What makes a nanobody suit an SGNH hydrolase-type esterase domain

What stands out on the face of this target that the nanobody covers? A phenylalanine in a loop, which three separate binder side chains touch in the starting design. The target is an SGNH hydrolase-type esterase domain from Candidatus Saccharibacteria. Everything said here about structure and binding is computed: a model scores predicted interfaces, and nothing has been measured.

Target sequence: MQPGRILIYGDSNVWGDKGFGENGALLGRYAAKQQWPNILQQLLGDEYDIIQAGLCGRTAGEYAEQMPYLGGKIGYEIALREASPVEGVIIALGVNDASHKSASDEQIVADLQWYSTYMRAYAADSENDMAGGGSVWYIAPAIAPVQCYAPLASKLQCINEKLRTTHTTISNPLNDHDDYAPDGIHFSLQGHRRMAQRVYEYYRGAI
Starting nanobody sequence: EVQLVESGGGLVQAGGSLRLSCVASGIDLDNHYLAWYRQPPGNERDWVATIYIAFTAYADSVKGRFTVSRDNAKNTLYLQMNSLEPEDTATYYCWDKLADIWGQGTLVTVSS

How does the starting design meet that phenylalanine? Counting simply along each chain, not by an antibody scheme, it is the target's Phe20, and the binder's Tyr33 (CDR1), Phe55 (CDR2) and Lys97 (CDR3) all pack against it. Lys97 also forms a salt bridge with the target's Asp17. Elsewhere, CDR1 lies along the target's Gln66 and the Asn96 to Lys101 stretch, CDR2 along Cys148, Tyr149 and Ile185, and CDR3 along Leu26, Met67 and Leu70. Each design below changes the best sequence so far, called the parent sequence.

How does I27V/A54G/L98I, with one substitution in each CDR, change binding to the target? It is predicted to erode binding. In the parent sequence, Ile27 packs on the target's Gln66, Ala54 on Cys148 and Tyr149, and Leu98 on Met67 and Leu70. The model places none of the three replacements reliably, so their new contacts are unknown. One likely factor is that Gly54 lacks the methyl group Ala54 offers, but the three substitutions are not separated. The parent sequence stays.

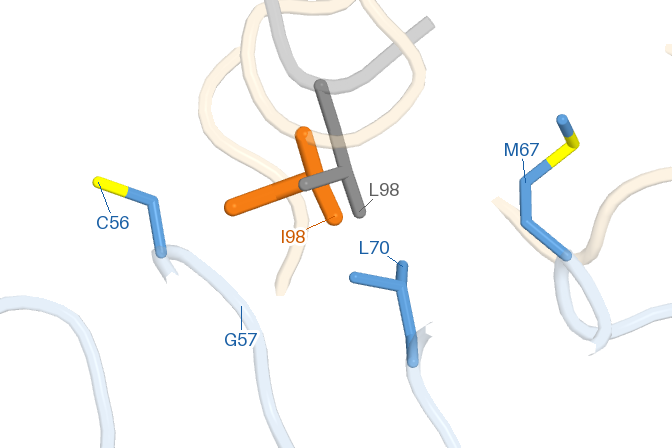
L98I in close-up, with the old side chain gray, the new one orange, and the target's Cys56, Gly57, Met67 and Leu70 blue. Throughout, dashed lines are the polar contacts of just the one model drawn; the discussion ignores those that don't recur across predictions.

How does D30G/N31R/L98F, two substitutions in CDR1 and one in CDR3, compare with the parent sequence in affinity for the target? It is predicted to fall short. Asp30 hydrogen-bonds to the target's His100 and to the backbone of Lys101, while Asn31 hydrogen-bonds to Ser99 and the backbone of Asn96. Leu98 packs on Met67 and Leu70. The new side chains have no dependable modelled position. Glycine has no side chain to replace Asp30's hydrogen bonds, which probably hurts, though Arg31 and Phe98 may share the blame. The parent sequence is kept.

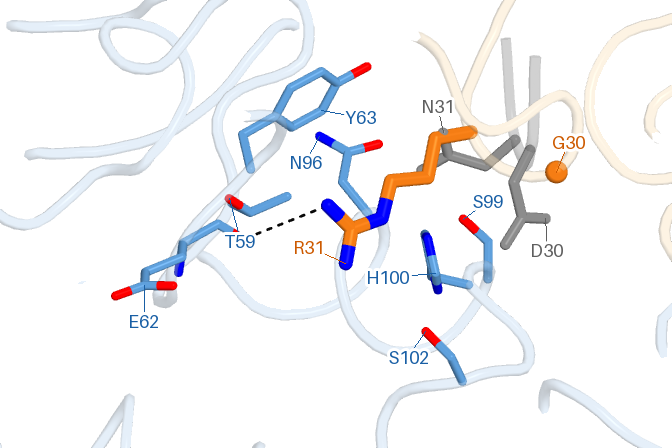
D30G and N31R in close-up, with the target's Asn96, Ser99 and His100 among the residues drawn.

Where does D30Q/Y52N/F55A, one substitution in CDR1 and two in CDR2, land relative to the parent sequence? Below it, by the model's estimate. Asp30 has the hydrogen bonds just described, Tyr52 packs on the target's Ile185 and His186, and Phe55 covers Phe20, Pro182 and Asp183. How Gln30, Asn52 and Ala55 sit is too uncertain to read. Asn52 and Ala55 both replace an aromatic ring with something much smaller, so lost packing is a reasonable inference. No single substitution can be held responsible, and the parent sequence stands.

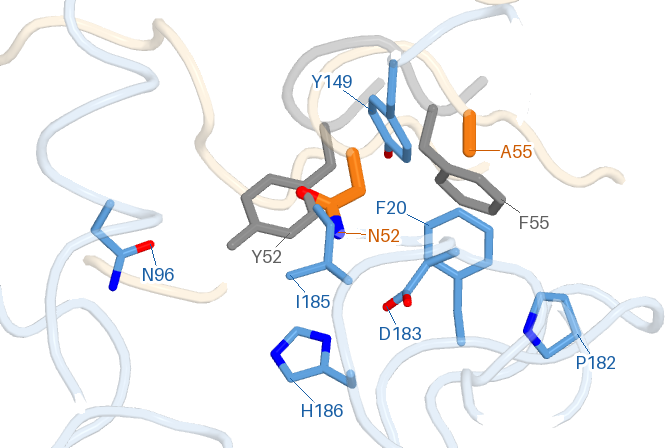
Y52N and F55A in close-up, with the target's Phe20, Pro182, Asp183, Ile185 and His186 among the residues drawn.

Assuming Y33W/W95V were built, with its substitutions in CDR1 and CDR3, would it beat the parent sequence at binding the target? Probably not; it is expected to fall short. Tyr33 packs on the target's Phe20 and hydrogen-bonds to the backbone of Gly24, while Trp95 packs on Leu26. Neither replacement is modelled clearly enough to say what it touches. Valine is far smaller than tryptophan and probably covers Leu26 less well, but the effect of Trp33 is not isolated. The parent sequence remains in place.

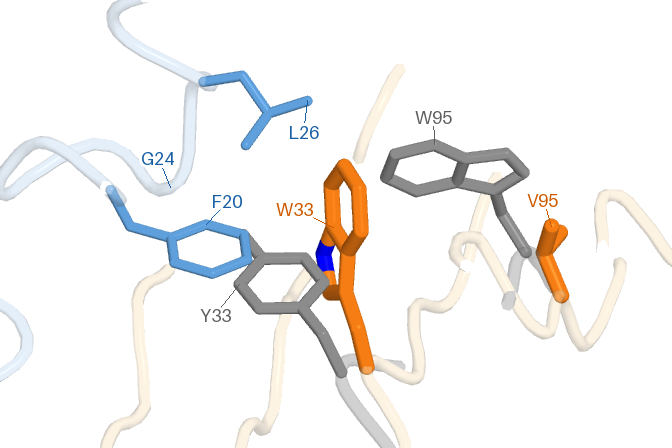
Y33W and W95V in close-up, with the target's Phe20, Gly24 and Leu26.

What does D28Q/N31H, a pair of CDR1 substitutions, do to binding? It is predicted to boost it. Asp28 makes no steady contact, whereas Gln28 hydrogen-bonds to the target's His100 and packs on it, perhaps helped by its longer side chain. Asn31 gives up its hydrogen bonds to Ser99 and the backbone of Asn96; His31 instead hydrogen-bonds to the backbone of Gly57 and packs on Gly57 and Asn96. Nearby, Tyr33 gains packing on Leu26 and Tyr52 on Asp183, while Leu98 loses Met67. The pair is carried forward together, so its shares are unknown.

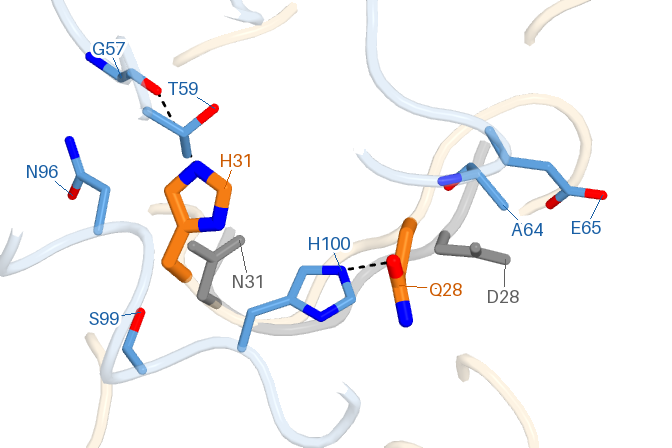
D28Q and N31H in close-up, with the target's Gly57, Asn96, Ser99 and His100 among the residues drawn.

How does Y33F/L98Y, in CDR1 and CDR3, compare with the new parent sequence in affinity? It is predicted to come out weaker. Tyr33 now packs on the target's Phe20, Leu26 and His186 and hydrogen-bonds to His186. Phe33 keeps Phe20 and Leu26 but loses both contacts with His186. Tyr98 stays on Cys56 and Gly57 but leaves Leu70. Phenylalanine has no hydroxyl for the hydrogen bond, a likely part of the loss, though Tyr98 could contribute too. Neither substitution is kept.

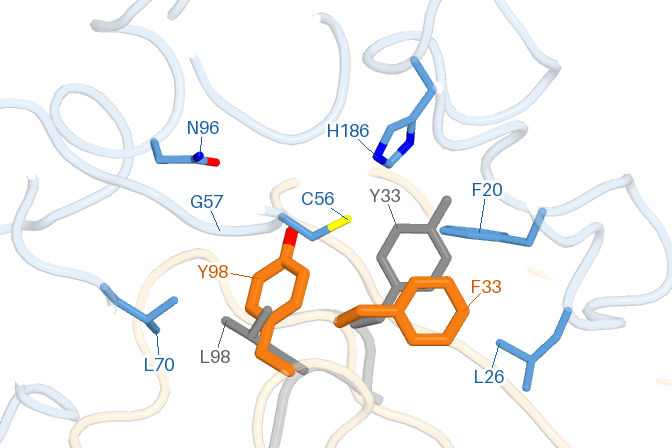
Y33F and L98Y in close-up, with the target's Phe20, Leu26, Leu70 and His186 among the residues drawn.

Where does I53F, a single CDR2 substitution, land against the parent sequence? Above it, according to the model. Ile53 packs on the target's Ser99, Tyr149 and Ile185; Phe53 keeps all three and adds Val95 and Leu152. The larger nonpolar ring probably suits this mostly nonpolar patch. Ala54 also gains a backbone hydrogen bond to Tyr149, and Gln28 trades its hydrogen bond to His100 for packing on Tyr63. Because the substitution is alone, the predicted gain belongs to it, and Phe53 joins the parent sequence.

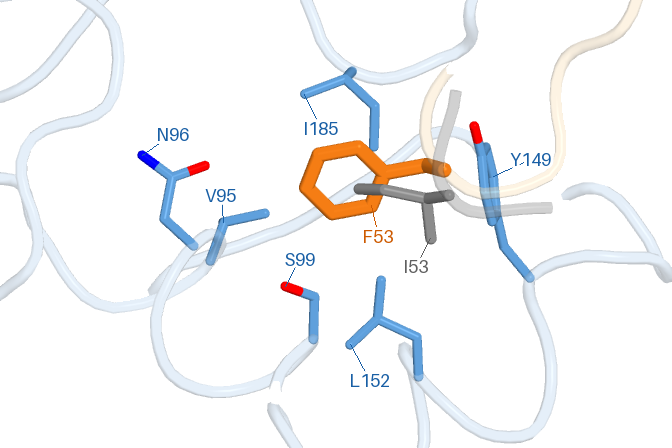
I53F in close-up, with the target's Val95, Ser99, Tyr149, Leu152 and Ile185 among the residues drawn.

If G26R/F53S were built, changing CDR1 and CDR2, would it bind better than the parent sequence? Probably not; the model expects it to fall far short. Gly26 only grazes the target's Ala64 and Gln66, while Phe53 has the broad packing just described. The positions of Arg26 and Ser53 are not predicted with confidence. Serine is small and polar, so it probably cannot fill the place of the ring, but Arg26 may also do harm. The parent sequence is unchanged.

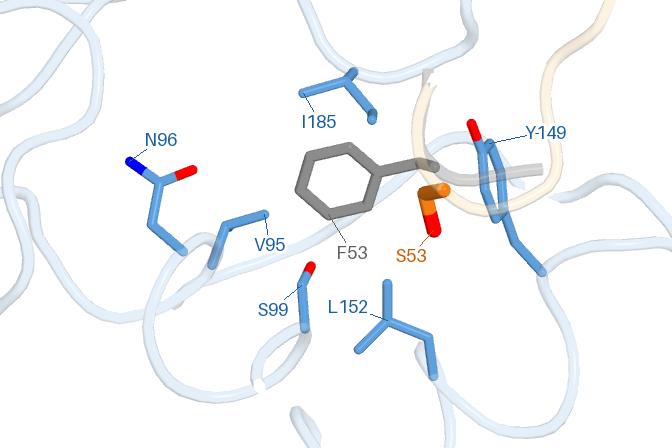
F53S in close-up, with the target's Val95, Ser99, Tyr149, Leu152 and Ile185 among the residues drawn.

How does G26D/Y33H/Y52V, two substitutions in CDR1 and one in CDR2, change binding? It is predicted to erode it badly. Asp26 makes only slight contact with the target's Glu65. His33 keeps Phe20 but loses Leu26 and the hydrogen bond to the backbone of Gly24. Val52 keeps Phe20 and Ile185 and gains a backbone hydrogen bond to Tyr149, but loses Asp183 and all contact with His186. Lys97 regains its salt bridge with Asp17, yet the total is still much worse. Valine has neither ring nor hydroxyl, a plausible part of the cost, but the three are not separated. None is retained.

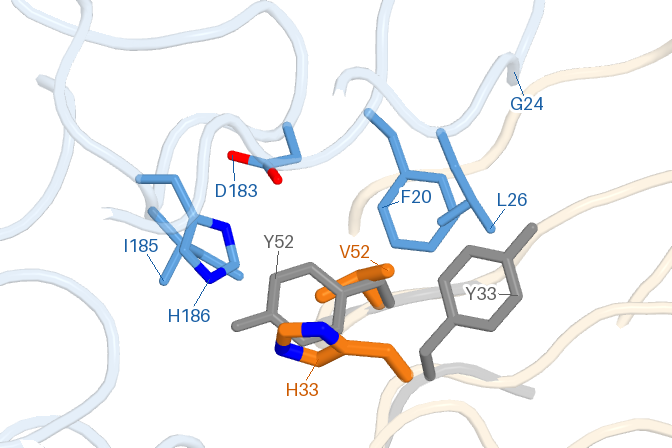
Y33H and Y52V in close-up, with the target's Phe20, Leu26, Asp183, Ile185 and His186 among the residues drawn.

How does D30E/F53Y, in CDR1 and CDR2, measure up to the parent sequence in affinity? It is predicted to be far weaker. Glu30 keeps the hydrogen bond to the backbone of the target's Lys101 and packs on both His100 and Lys101, so its contacts look sound. Tyr53 holds Tyr149 and Leu152 but loses Val95, Ser99 and Ile185. The added hydroxyl may sit poorly in a largely nonpolar patch. His31 also loses its hydrogen bond to the backbone of Gly57. The contacts point toward Tyr53 without proving it, and the parent sequence holds.

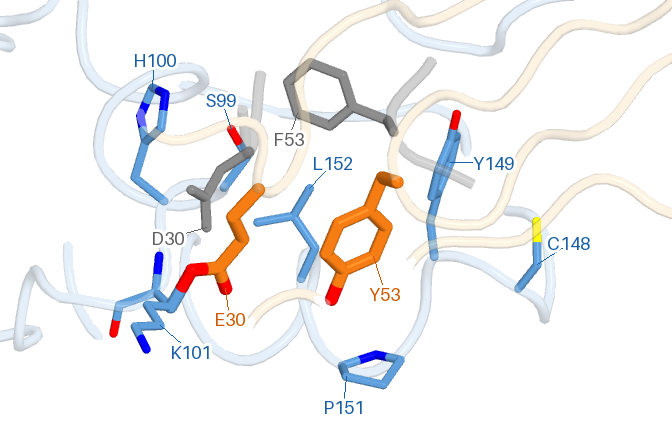
D30E and F53Y in close-up, with the target's His100, Lys101, Tyr149 and Leu152 among the residues drawn.

Where does I27T/K97R, in CDR1 and CDR3, land relative to the parent sequence? Above it, in the model's ranking. Thr27 keeps Ile27's packing on the target's Met67 and adds Ala64. Lys97 packs only on Leu26 in this parent sequence; Arg97 keeps that and forms a salt bridge with Asp17. Opposite charges make that pairing a sensible source of gain, though Thr27 may contribute as well. Both substitutions are carried forward.

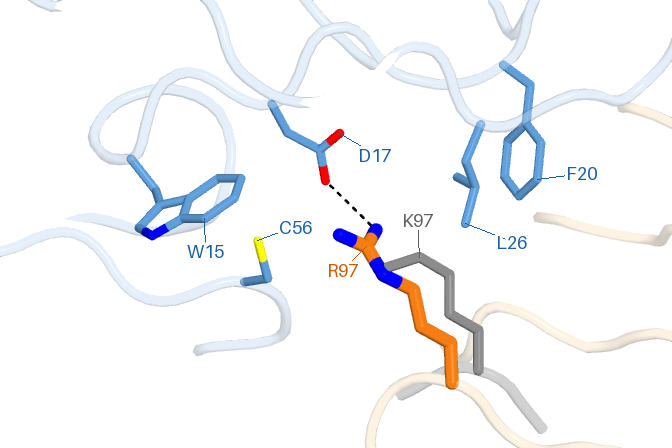
K97R in close-up, with the target's Asp17, Phe20 and Leu26 among the residues drawn.

Would Y52N/R97H, in CDR2 and CDR3, be expected to beat the parent sequence if built? Probably not; it is predicted to be much worse. Tyr52 packs on the target's Phe20, Asp183, Ile185 and His186 and hydrogen-bonds to His186, while Arg97 holds Asp17 and Leu26. The model does not settle where Asn52 or His97 goes. Histidine is less reliably charged than arginine, so it is probably a weaker partner for Asp17, but losing the Tyr52 ring may matter as much. The parent sequence is retained.

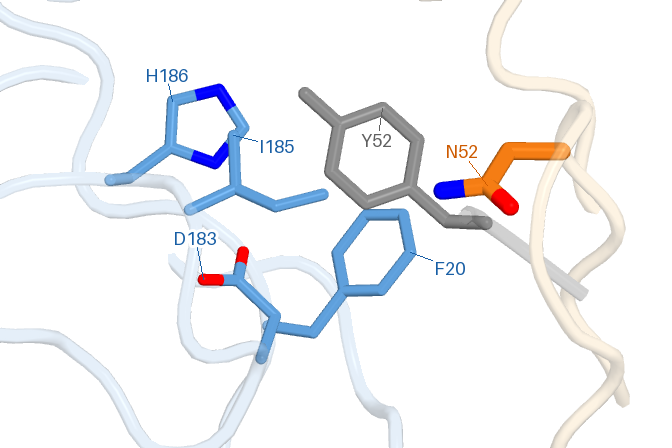
Y52N in close-up, with the target's Phe20, Asp183, Ile185 and His186.

What effect does G26F/Q28P/H31Y, three CDR1 substitutions, have on binding? The model predicts a boost. Phe26 packs on the target's Gln66, replacing backbone hydrogen bonds to Glu65 and Gln66. Pro28 packs on Tyr63, Ala64 and His100 but gives up hydrogen bonds to Ser102 and the backbone of Tyr63. Tyr31 packs on Gly57, Thr59 and Asn96, losing hydrogen bonds to His100 and the backbone of Gly57. Thr27 gains a backbone hydrogen bond to Gln66. Broader packing may outweigh the lost polar contacts, but the gain cannot be divided among the three. All are carried forward.

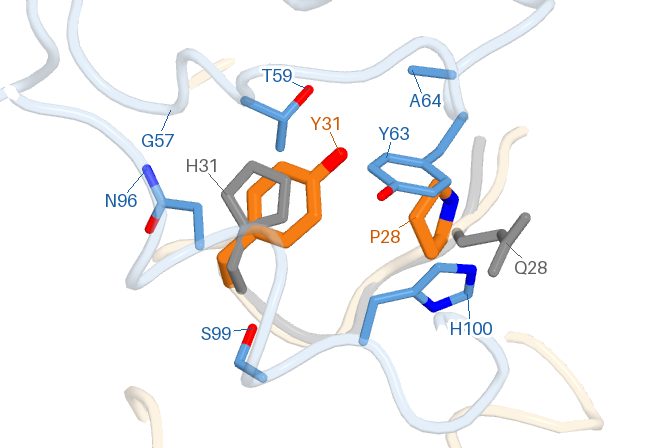
Q28P and H31Y in close-up, with the target's Gly57, Thr59, Tyr63, Ala64, Asn96 and His100 among the residues drawn.

How does T27I, a lone CDR1 substitution, compare with this parent sequence? It is predicted to bind less well. Ile27 packs on the target's Met67, but the backbone hydrogen bond from position 27 to Gln66 disappears. Asp30 gains a salt bridge with Lys101 while losing its hydrogen bond to His100 and its packing on Ser99. The drop belongs to this substitution, but the mixed contacts do not fully explain it. Thr27 stays.

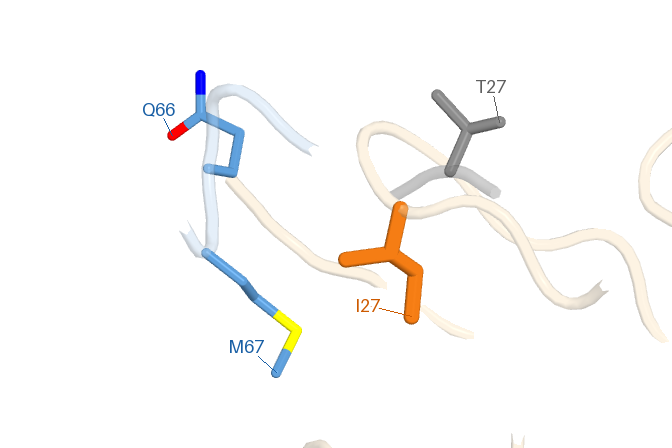
T27I in close-up, with the target's Gln66 and Met67.

Where does Y52M/F53E, a neighbouring pair in CDR2, land relative to the parent sequence? Far below it, by prediction. Met52 keeps the target's Asp183 and Ile185 but loses Phe20 and both contacts with His186. Glu53 gains a hydrogen bond to Ser99 and still touches Tyr149, Leu152 and Ile185, but leaves Val95. A charged group is probably costly against such nonpolar neighbours, although Met52 shares the change. The parent sequence is kept.

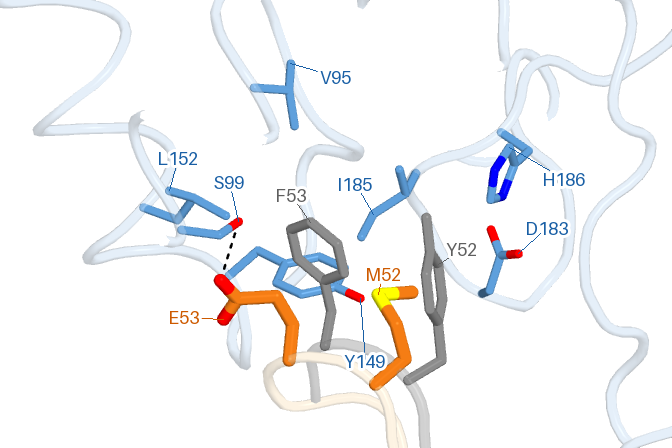
Y52M and F53E in close-up, with the target's Ser99, Tyr149, Leu152, Ile185 and His186 among the residues drawn.

Which design is the best overall? It is the one that carries G26F/I27T/D28P/N31Y/I53F/K97R relative to the start, and it is predicted to bind far better than the starting design.

Best nanobody sequence: EVQLVESGGGLVQAGGSLRLSCVASFTPLDYHYLAWYRQPPGNERDWVATIYFAFTAYADSVKGRFTVSRDNAKNTLYLQMNSLEPEDTATYYCWDRLADIWGQGTLVTVSS

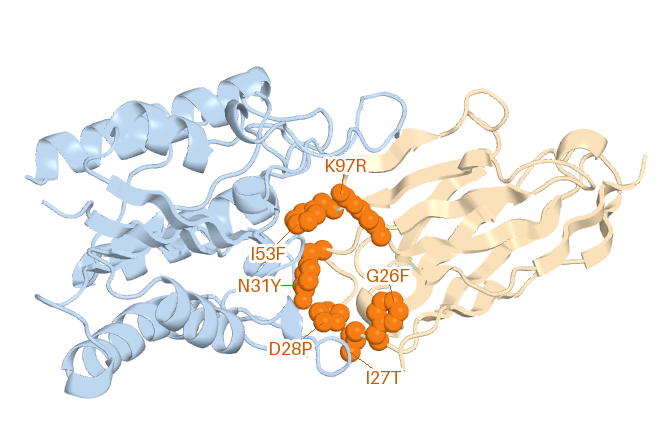
The whole final complex, with the target pale blue, the binder pale orange, and the side chains that differ from the start shown as orange spheres.

What, then, does this target want from a binder? The predictions favor a large, nonpolar aromatic at position 53, against Val95, Tyr149, Leu152 and Ile185. Phe53 earns this on its own, while serine, tyrosine and glutamate there all appear in much weaker pairs. They also favor tyrosine at positions 33 and 52, where a ring and a hydroxyl together serve Phe20 and His186. Every replacement tried at either position ranks lower, though always alongside other substitutions.

What suits the rest of the interface? At position 97 the predictions favor a positive charge facing Asp17, with arginine in a gaining pair and histidine in a losing one. At position 30 they favor keeping aspartate near His100 and Lys101, since glycine, glutamine and glutamate all appear in weaker designs. Thr27 is preferred to isoleucine in the final setting, while Phe26, Pro28 and Tyr31 are supported only as a group. Leu98, Trp95, Phe55 and Ala54 are best left alone, on thinner evidence because their replacements are never tested singly. What to avoid, above all, is shrinking the aromatics of CDR2 or putting polar or charged groups at position 53.